The target is a YbgC/FadM family acyl-CoA thioesterase from Candidatus Ornithospirochaeta: MREFSYELRVYFSDTDAEGIVYHARYLDFAEHARTEMLRAIGYNQSQMKENGVIFVVKSMEIEYKKPAFLDDVLTVVTTAEEIKKFSAVFSQTIRRGEDEICLIRLKVASLSSDAKRIVPVPEHIAEVLK

The starting design is an 88-residue minibinder: MSEDEYYIFRATIYYKNGVKVSVYYDSDENYIEVDIIYPEGEEEPEIVDADFSQGKTLEDFIDYLLNLSWLNLGKIEKIIVEIVKKKR

The predicted pose of the binder on its target:
Amino acid sequence: MREFSYELRVYFSDTDAEGIVYHARYLDFAEHARTEMLRAIGYNQSQMKENGVIFVVKSMEIEYKKPAFLDDVLTVVTTAEEIKKFSAVFSQTIRRGEDEICLIRLKVASLSSDAKRIVPVPEHIAEVLK
Amino acid sequence: MSEDEYYIFRATIYYKNGVKVSVYYDSDENYIEVDIIYPEGEEEPEIVDADFSQGKTLEDFIDYLLNLSWLNLGKIEKIIVEIVKKKR
């Protein structure tokens, strides 16, 4: 099972008045990590759309373990738990060193670019992420 | 998007203080059903008019919920959400 890592720093705009990262920002961190994972295997979002495929999140479970703070350096570790013909399950762990900050598990569907039809997960993506 | 299609969003938000919120959004009716469940068993069901017509993704729905001031009931432990496409 291949792991992909994405590193980021927490900025002022990510935090409330107490310097604590907003709950919603962890979703952006995770989405950016998934975007960079696809880019690393040769598949950027523009090229996917031109090839007639988009991924749409169908369900998500988010567990907030510990707060992150302004100026923290976080690592998002992404793995593909399951890849089916038309869907996939990803697990994402947001860490600060050894501390687990946020755990995310999501299911995506592979759709046509107009989002009207279910289409197969591109074969290259399926082979590389196994 | 087809004129025959609409979305149901469902979410459960678990707060660290033991409060639980169940959320149901019907994009066709554009309202939110909310049930706030307290640790002692009291429930507060409510229907709230919503303007979520600009957001179409599950992430948009989570962001919308997290910015509702009346749902700021404490620190969040966990969120579970799903989207279901429906046909008229």

The site combines a target strand, Val57 to Tyr64, with a helical surface bearing His23, Ala24, Leu27, Asp28, Glu31 and Arg34. The binder's fifth strand pairs with the target strand through backbone hydrogen bonds from Glu77, Ile79, Val81 and Ile83, while its first helix lies across the neighbouring side chains. All structures and outcomes here are computed predictions, not measurements.

What happens when the binder takes Phe9 to Tyr in its first strand and Val81 to Ala in the pairing strand? The design is more likely to bind, by the model, and becomes the running best. Ala81 keeps the backbone bond to target Met60 but gives up valine's side-chain contact, and position 9 has no lasting target contact either way. These contacts do not explain the gain.

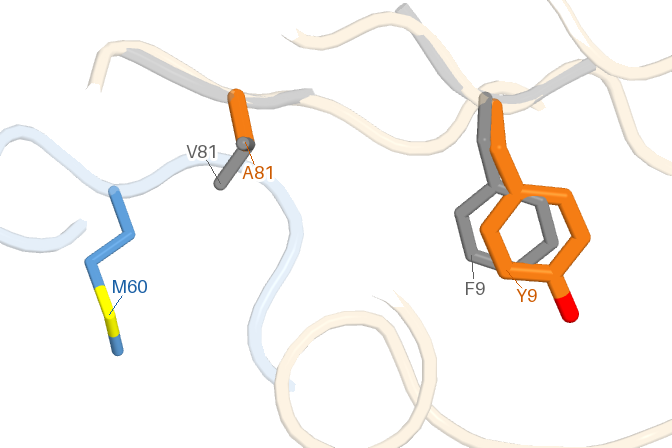
Val81 to Ala and Phe9 to Tyr, with old side chains gray, new ones orange and target Met60 blue. In every panel, a dashed line is a polar contact in that particular model; the text counts only contacts that most of the models share.

How does this binder respond to Leu58 to Ser in the helix and Ile76 to Trp in a loop? The model finds binding far less likely and cannot place it reliably. Leu58 had rested against target Ser59, and Ile76 against target His23 and Tyr64. Serine may offer too little nonpolar surface, or tryptophan too much bulk.

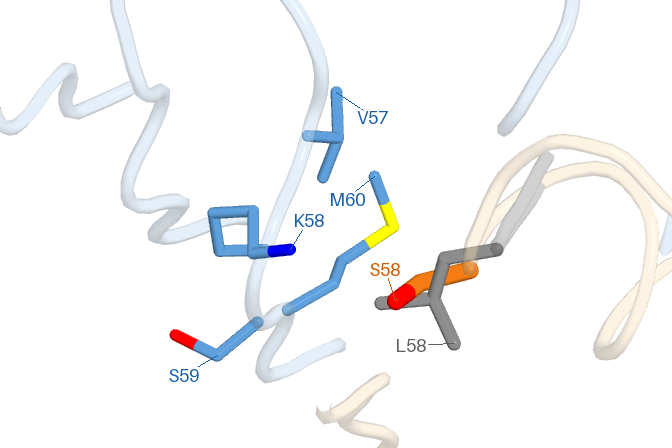
Leu58 to Ser, overlaid on the earlier pose beside target Val57 through Met60.

What about Ile83 to Met and Val84 to Ile, late in the pairing strand? Predicted binding is less likely than for the running best. Met83 preserves the backbone bond to target Lys58 but loses isoleucine's packing there, a plausible cost. Position 84 makes no consistent target contact with either side chain.

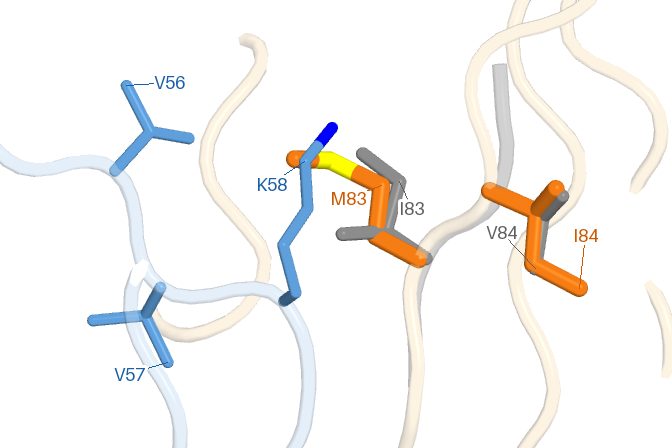
Ile83 to Met and Val84 to Ile, with target Val56, Val57 and Lys58.

What follows from Ile76 to Leu and Glu77 to Lys, where that strand begins? The design is far less likely to bind, by the model, and its placement is uncertain. Ile76's fit against target His23 and Tyr64 may depend on its exact shape. Alternatively, reversing the charge of Glu77, whose backbone had bonded to target Tyr64, may be responsible.

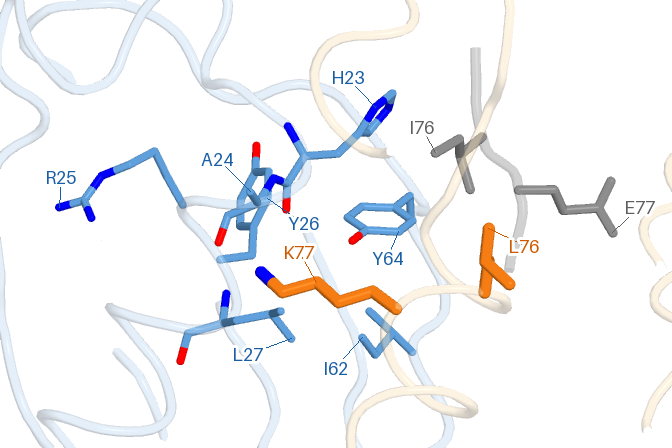
Ile76 to Leu and Glu77 to Lys, overlaid on the earlier pose near target His23 and Tyr64.

And if the strand instead takes Glu77 to Asn and Lys78 to Phe? The modelled chance of binding falls steeply, with no dependable arrangement of the chains. Lys78 had lain against target Glu61, beside Glu77's backbone bond to target Tyr64. Phenylalanine may suit that acidic neighbour poorly, though its effect is not isolated.

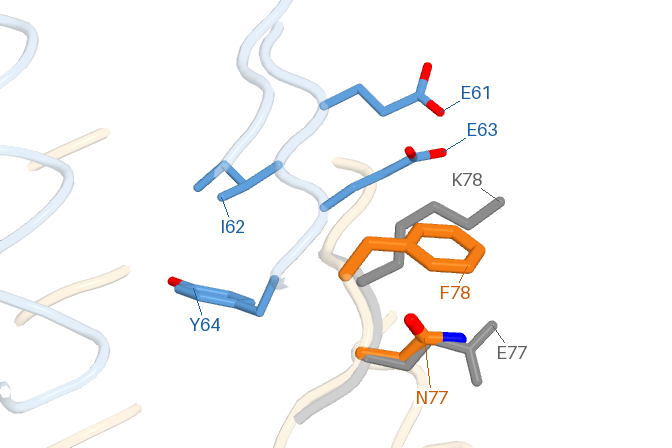
Glu77 to Asn and Lys78 to Phe, overlaid on the earlier pose along target Glu61 through Tyr64.

How do Lys75 to His, Lys78 to Tyr and Ile79 to Leu fare across the loop and strand? Binding becomes much less likely in the model, which settles on no clear complex. Lys75 had only grazed target Ile20 and His23, whereas Ile79 had nestled against target Ile62 and Tyr64. Isoleucine's branching favors strands, so even leucine could disturb the fit, as could tyrosine beside target Glu61.

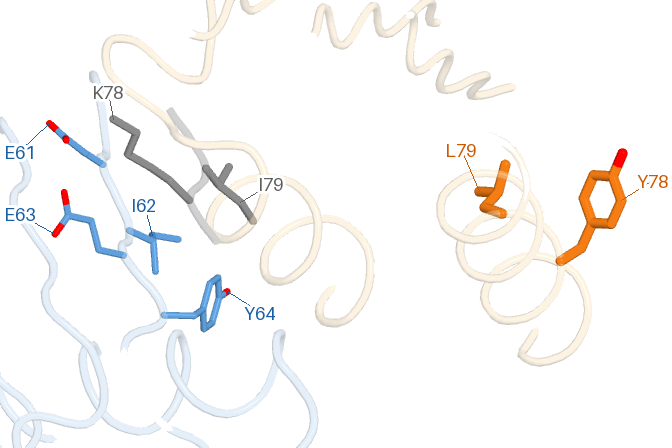
Ile79 to Leu and Lys78 to Tyr, overlaid on the earlier pose along target Glu61 through Tyr64.

What comes of Glu59 to Lys in the helix and Glu82 to Thr in the strand? The model rates binding about equally likely, and the running best stands. Position 59 trades a salt bridge with target Arg34 for one with Asp28, and contact with target Met60 for Leu27. The exchanges may roughly cancel. Thr82 meets target Ser59 as glutamate did.

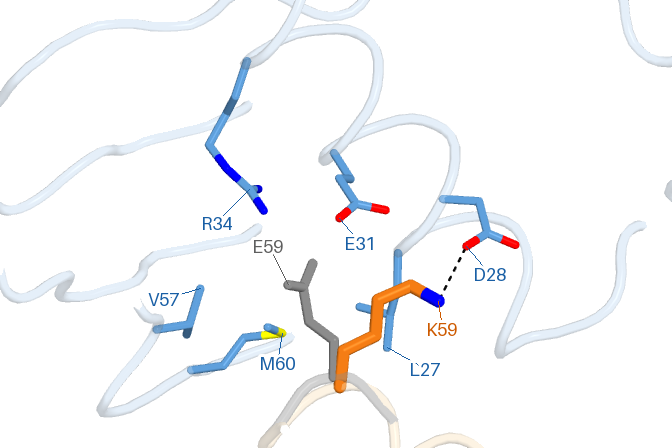
Glu59 to Lys among target Leu27, Asp28, Arg34 and Met60.

What if Asp63 to Lys in the helix accompanies Ile83 to Met and Lys85 to Ile in the strand? This design is more likely to bind, by the model, and all three substitutions enter the running best. Asp63 had only brushed target Ala24; Lys63 lies along Ala24 and Leu27 and forms a salt bridge with Asp28. A long hydrocarbon stem with a positive tip suits this patch and probably explains the gain. Met83 again loses packing against target Lys58, which Ile85 only skims.

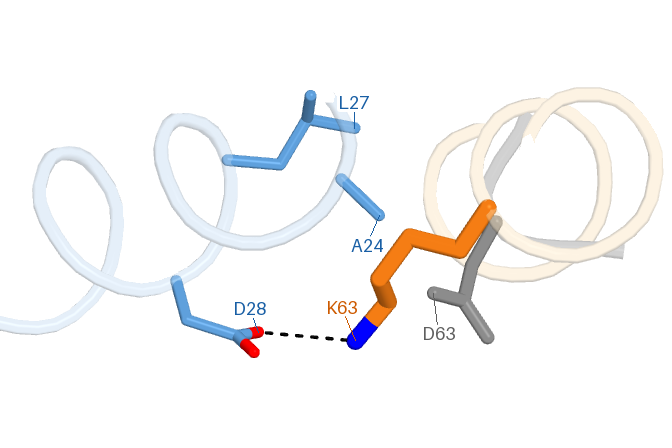
Asp63 to Lys beside target Ala24, Leu27 and Asp28.

How does the helix take Leu58 to Thr, Ile62 to Arg and Leu66 to Trp? The prediction makes binding far less likely and leaves the binder's position unresolved. Binder Leu58 had contacted target Ser59, binder Ile62 had covered target Leu27 and Met60, and Leu66 had met target His23 and Ala24. Adding charge and bulk probably disrupts this largely nonpolar face.

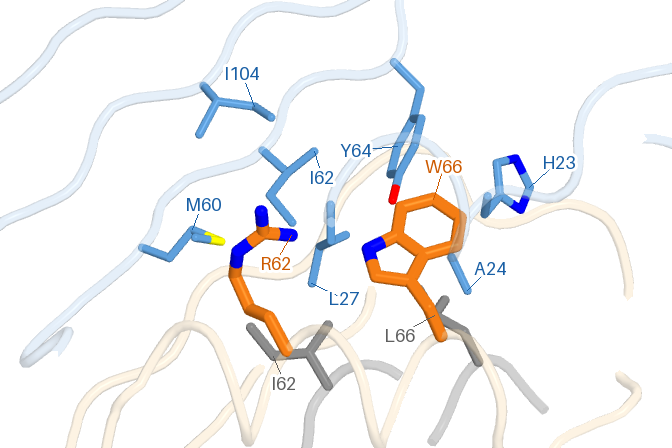
Binder Ile62 to Arg and Leu66 to Trp, overlaid on the earlier pose near target His23, Ala24, Leu27 and Met60.

Where do Lys16 to Thr in a loop, Lys63 to Arg and Glu82 to Met lead? The computed likelihood of binding is essentially unchanged, and none is kept. Arg63 retains the bridge to target Asp28, and Met82 still meets target Ser59. Position 16 loses its hydrogen bond to target Tyr64, position 63 its nonpolar contacts, and Glu59 its contact with target Leu27. This suggests that charge matters most at 63.

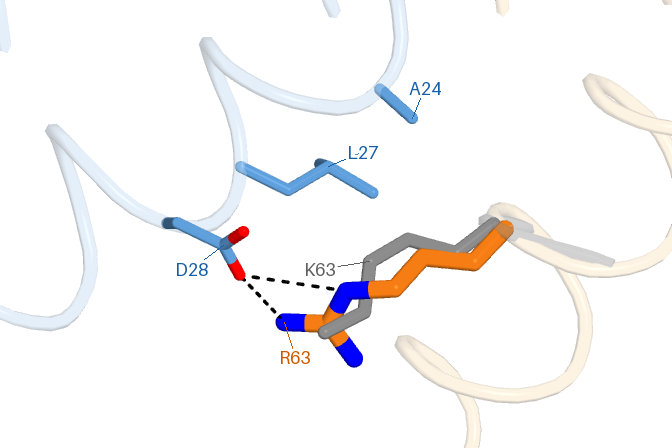
Lys63 to Arg beside target Ala24, Leu27 and Asp28.

What is the effect of Lys16 to His, Lys78 to Glu and Ala81 to Gly? By the model, the design is much less likely to bind. His16 loses the hydrogen bond to target Tyr64, and Glu78 puts negative charge near target Glu61. Gly81 still bonds to target Met60, and Met83 gains a backbone hydrogen bond to target Lys58, but charge repulsion or glycine's flexibility may outweigh these.

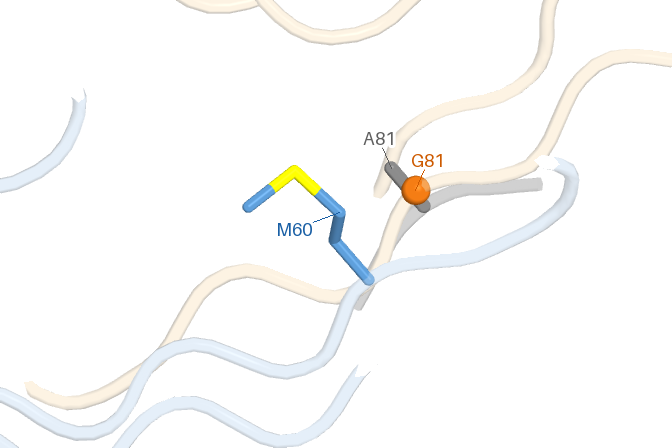
Ala81 to Gly beside target Met60.

What do Lys63 to His, Ala81 to Asn and Met83 to Gln do together? They leave predicted binding far less likely, without a trustworthy docking. Histidine is shorter than lysine and mostly neutral, so it probably cannot sustain the bridge to target Asp28. Asparagine, a poor strand former, might also unsettle the pairing of positions 81 and 83 with target Met60 and Lys58.

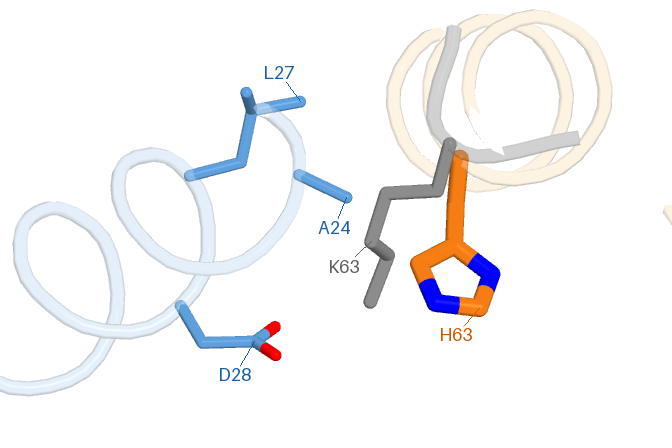
Lys63 to His, overlaid on the earlier pose near target Ala24, Leu27 and Asp28.

How about Ile79 to Glu and Glu82 to Leu within the pairing strand? The model judges binding far less likely and finds no convincing orientation. Glutamate would put a charge where isoleucine had fitted against target Ile62 and Tyr64. That is the likelier cause, since position 82, beside target Ser59, has changed in designs that held level.

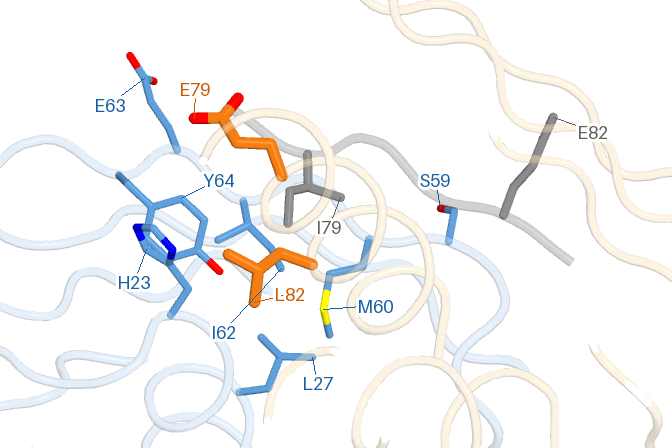
Ile79 to Glu and Glu82 to Leu, overlaid on the earlier pose near target Ser59, Ile62 and Tyr64.

What results from Glu46 to Ser in the fourth strand, with Lys78 to Arg and Ala81 to Pro? The predicted chance of binding drops sharply. Arg78 gains salt bridges to target Glu61 and Glu63, and position 46 remains without a steady contact. However, binder Glu59 and Ile62 both lose contact with target Met60, and Glu59 also leaves target Leu27. Pro81 touches Met60 and retains a backbone bond, but proline cannot donate one and may distort the strand enough to shift the helix.

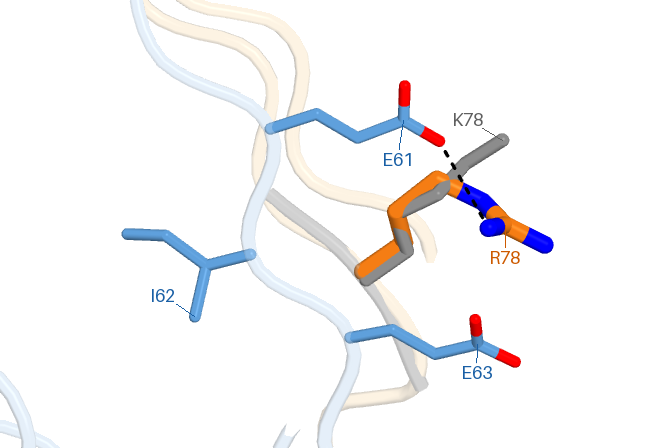
Lys78 to Arg beside target Glu61, Ile62 and Glu63.

What happens at the loop and strand with Ile76 to Tyr, Glu77 to Tyr and Ile79 to Lys? The design is far less likely to bind in the model, and no reliable complex emerges. Both isoleucines had pressed against target Tyr64, flanking Glu77's backbone bond. A larger ring and a charged side chain plausibly break up this cluster.

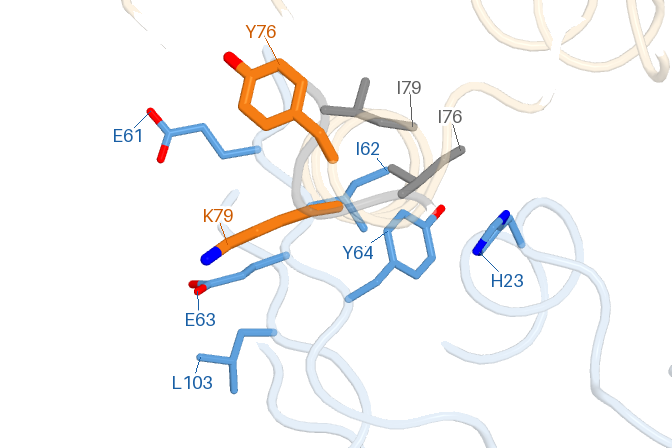
Ile76 to Tyr and Ile79 to Lys, overlaid on the earlier pose near target His23, Ile62 and Tyr64.

How does the binder fare with Tyr31 to Asp in its third strand, Glu59 to Asp and Met83 to Lys? Binding is less likely, by the model. Glu59 had bridged to target Arg34 while touching Leu27, Val57 and Met60; aspartate hardly reaches them, suggesting that length matters. Lys63 also loses contact with target Ala24. Lys83 keeps its backbone bond, and binder position 31 has no regular target contact.

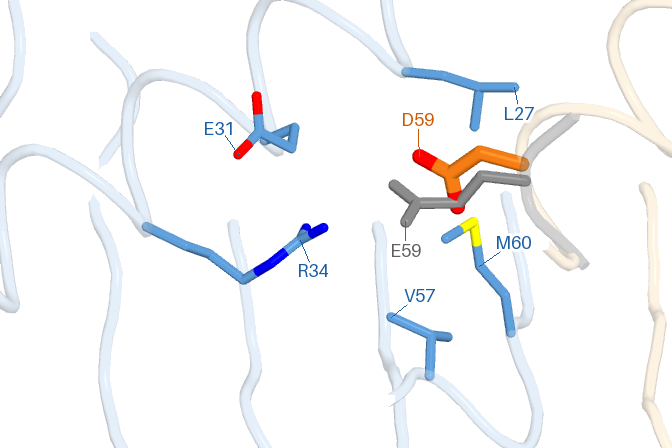
Glu59 to Asp among target Leu27, Arg34, Val57 and Met60.

What if the helix carries Leu58 to Tyr with Glu59 to Lys? The model considers this design less likely to bind. Where leucine met target Ser59, Tyr58 contacts Val57, Met60 and Leu106 and hydrogen bonds to Arg34. Lys59 bridges to target Asp28 and Glu31 instead of Arg34, while Lys63 loses contact with target Leu27. Lys59 seemed tolerated before Lys63 arrived, so the lysines may compete, or tyrosine may displace the helix.

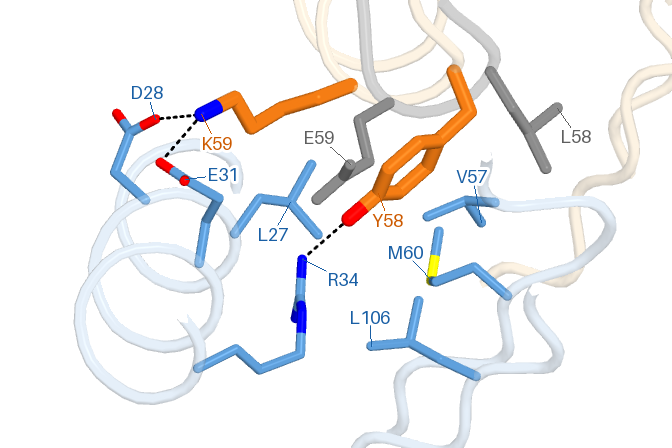
Leu58 to Tyr and Glu59 to Lys among target Asp28, Glu31, Arg34, Met60 and Leu106.

What comes of Lys63 to Asp, Glu77 to Tyr and Met83 to Lys? Modelled binding becomes far less likely. Positions 77 and 83 keep their backbone bonds, but Asp63 loses the bridge to target Asp28 and only grazes Ala24 and Leu27. Glu59 also leaves target Leu27, though binder Ile62 gains contact with target Ile62. The result supports a positive charge at 63 without isolating it.

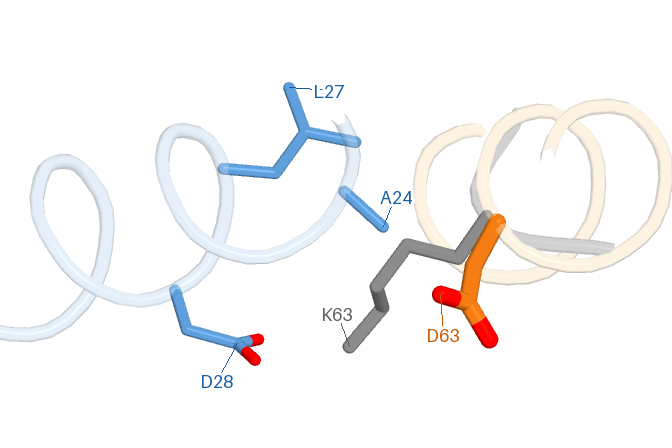
Lys63 to Asp beside target Ala24, Leu27 and Asp28.

The overall best design carries Phe9 to Tyr, Asp63 to Lys, Val81 to Ala, Ile83 to Met and Lys85 to Ile. The model places it confidently and finds it far more likely to bind than the start.

Its sequence is: MSEDEYYIYRATIYYKNGVKVSVYYDSDENYIEVDIIYPEGEEEPEIVDADFSQGKTLEDFIKYLLNLSWLNLGKIEKIIAEMVIKKR

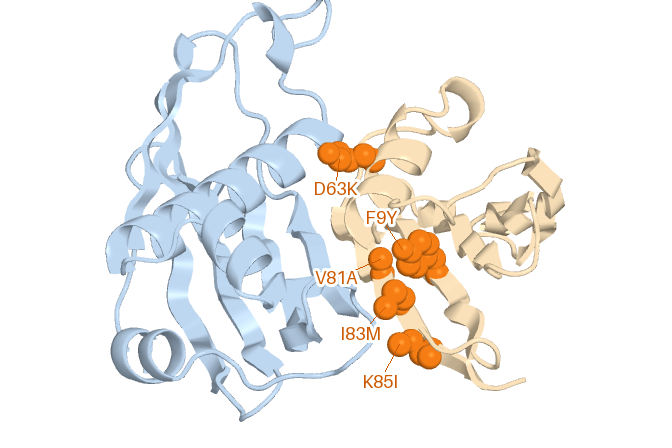
The whole final complex, with the target pale blue, the binder pale orange and side chains that differ from the start as orange spheres.

For this target, the predictions favor a binder strand whose positions 77, 79, 81 and 83 pair with the backbone of target Tyr64, Ile62, Met60 and Lys58. They favor isoleucines at 76 and 79 around target Tyr64, and a nonpolar helix face of binder Leu58, Ile62 and Leu66. Alanine suffices at 81, and 82 appears tolerant. The preferred charges are a long positive side chain at 63 for target Asp28 and, alongside it, glutamate at 59 for target Arg34.

The predictions disfavor designs with charge or large rings at the nonpolar positions 62, 66, 76 and 79, aspartate at 59 or 63, glutamate or an aromatic residue at 78, and glycine, asparagine or proline at 81. Because the substitutions come in groups, each preference is an inference. Added salt bridges appear useful only when the strand pairing and the surrounding packing survive.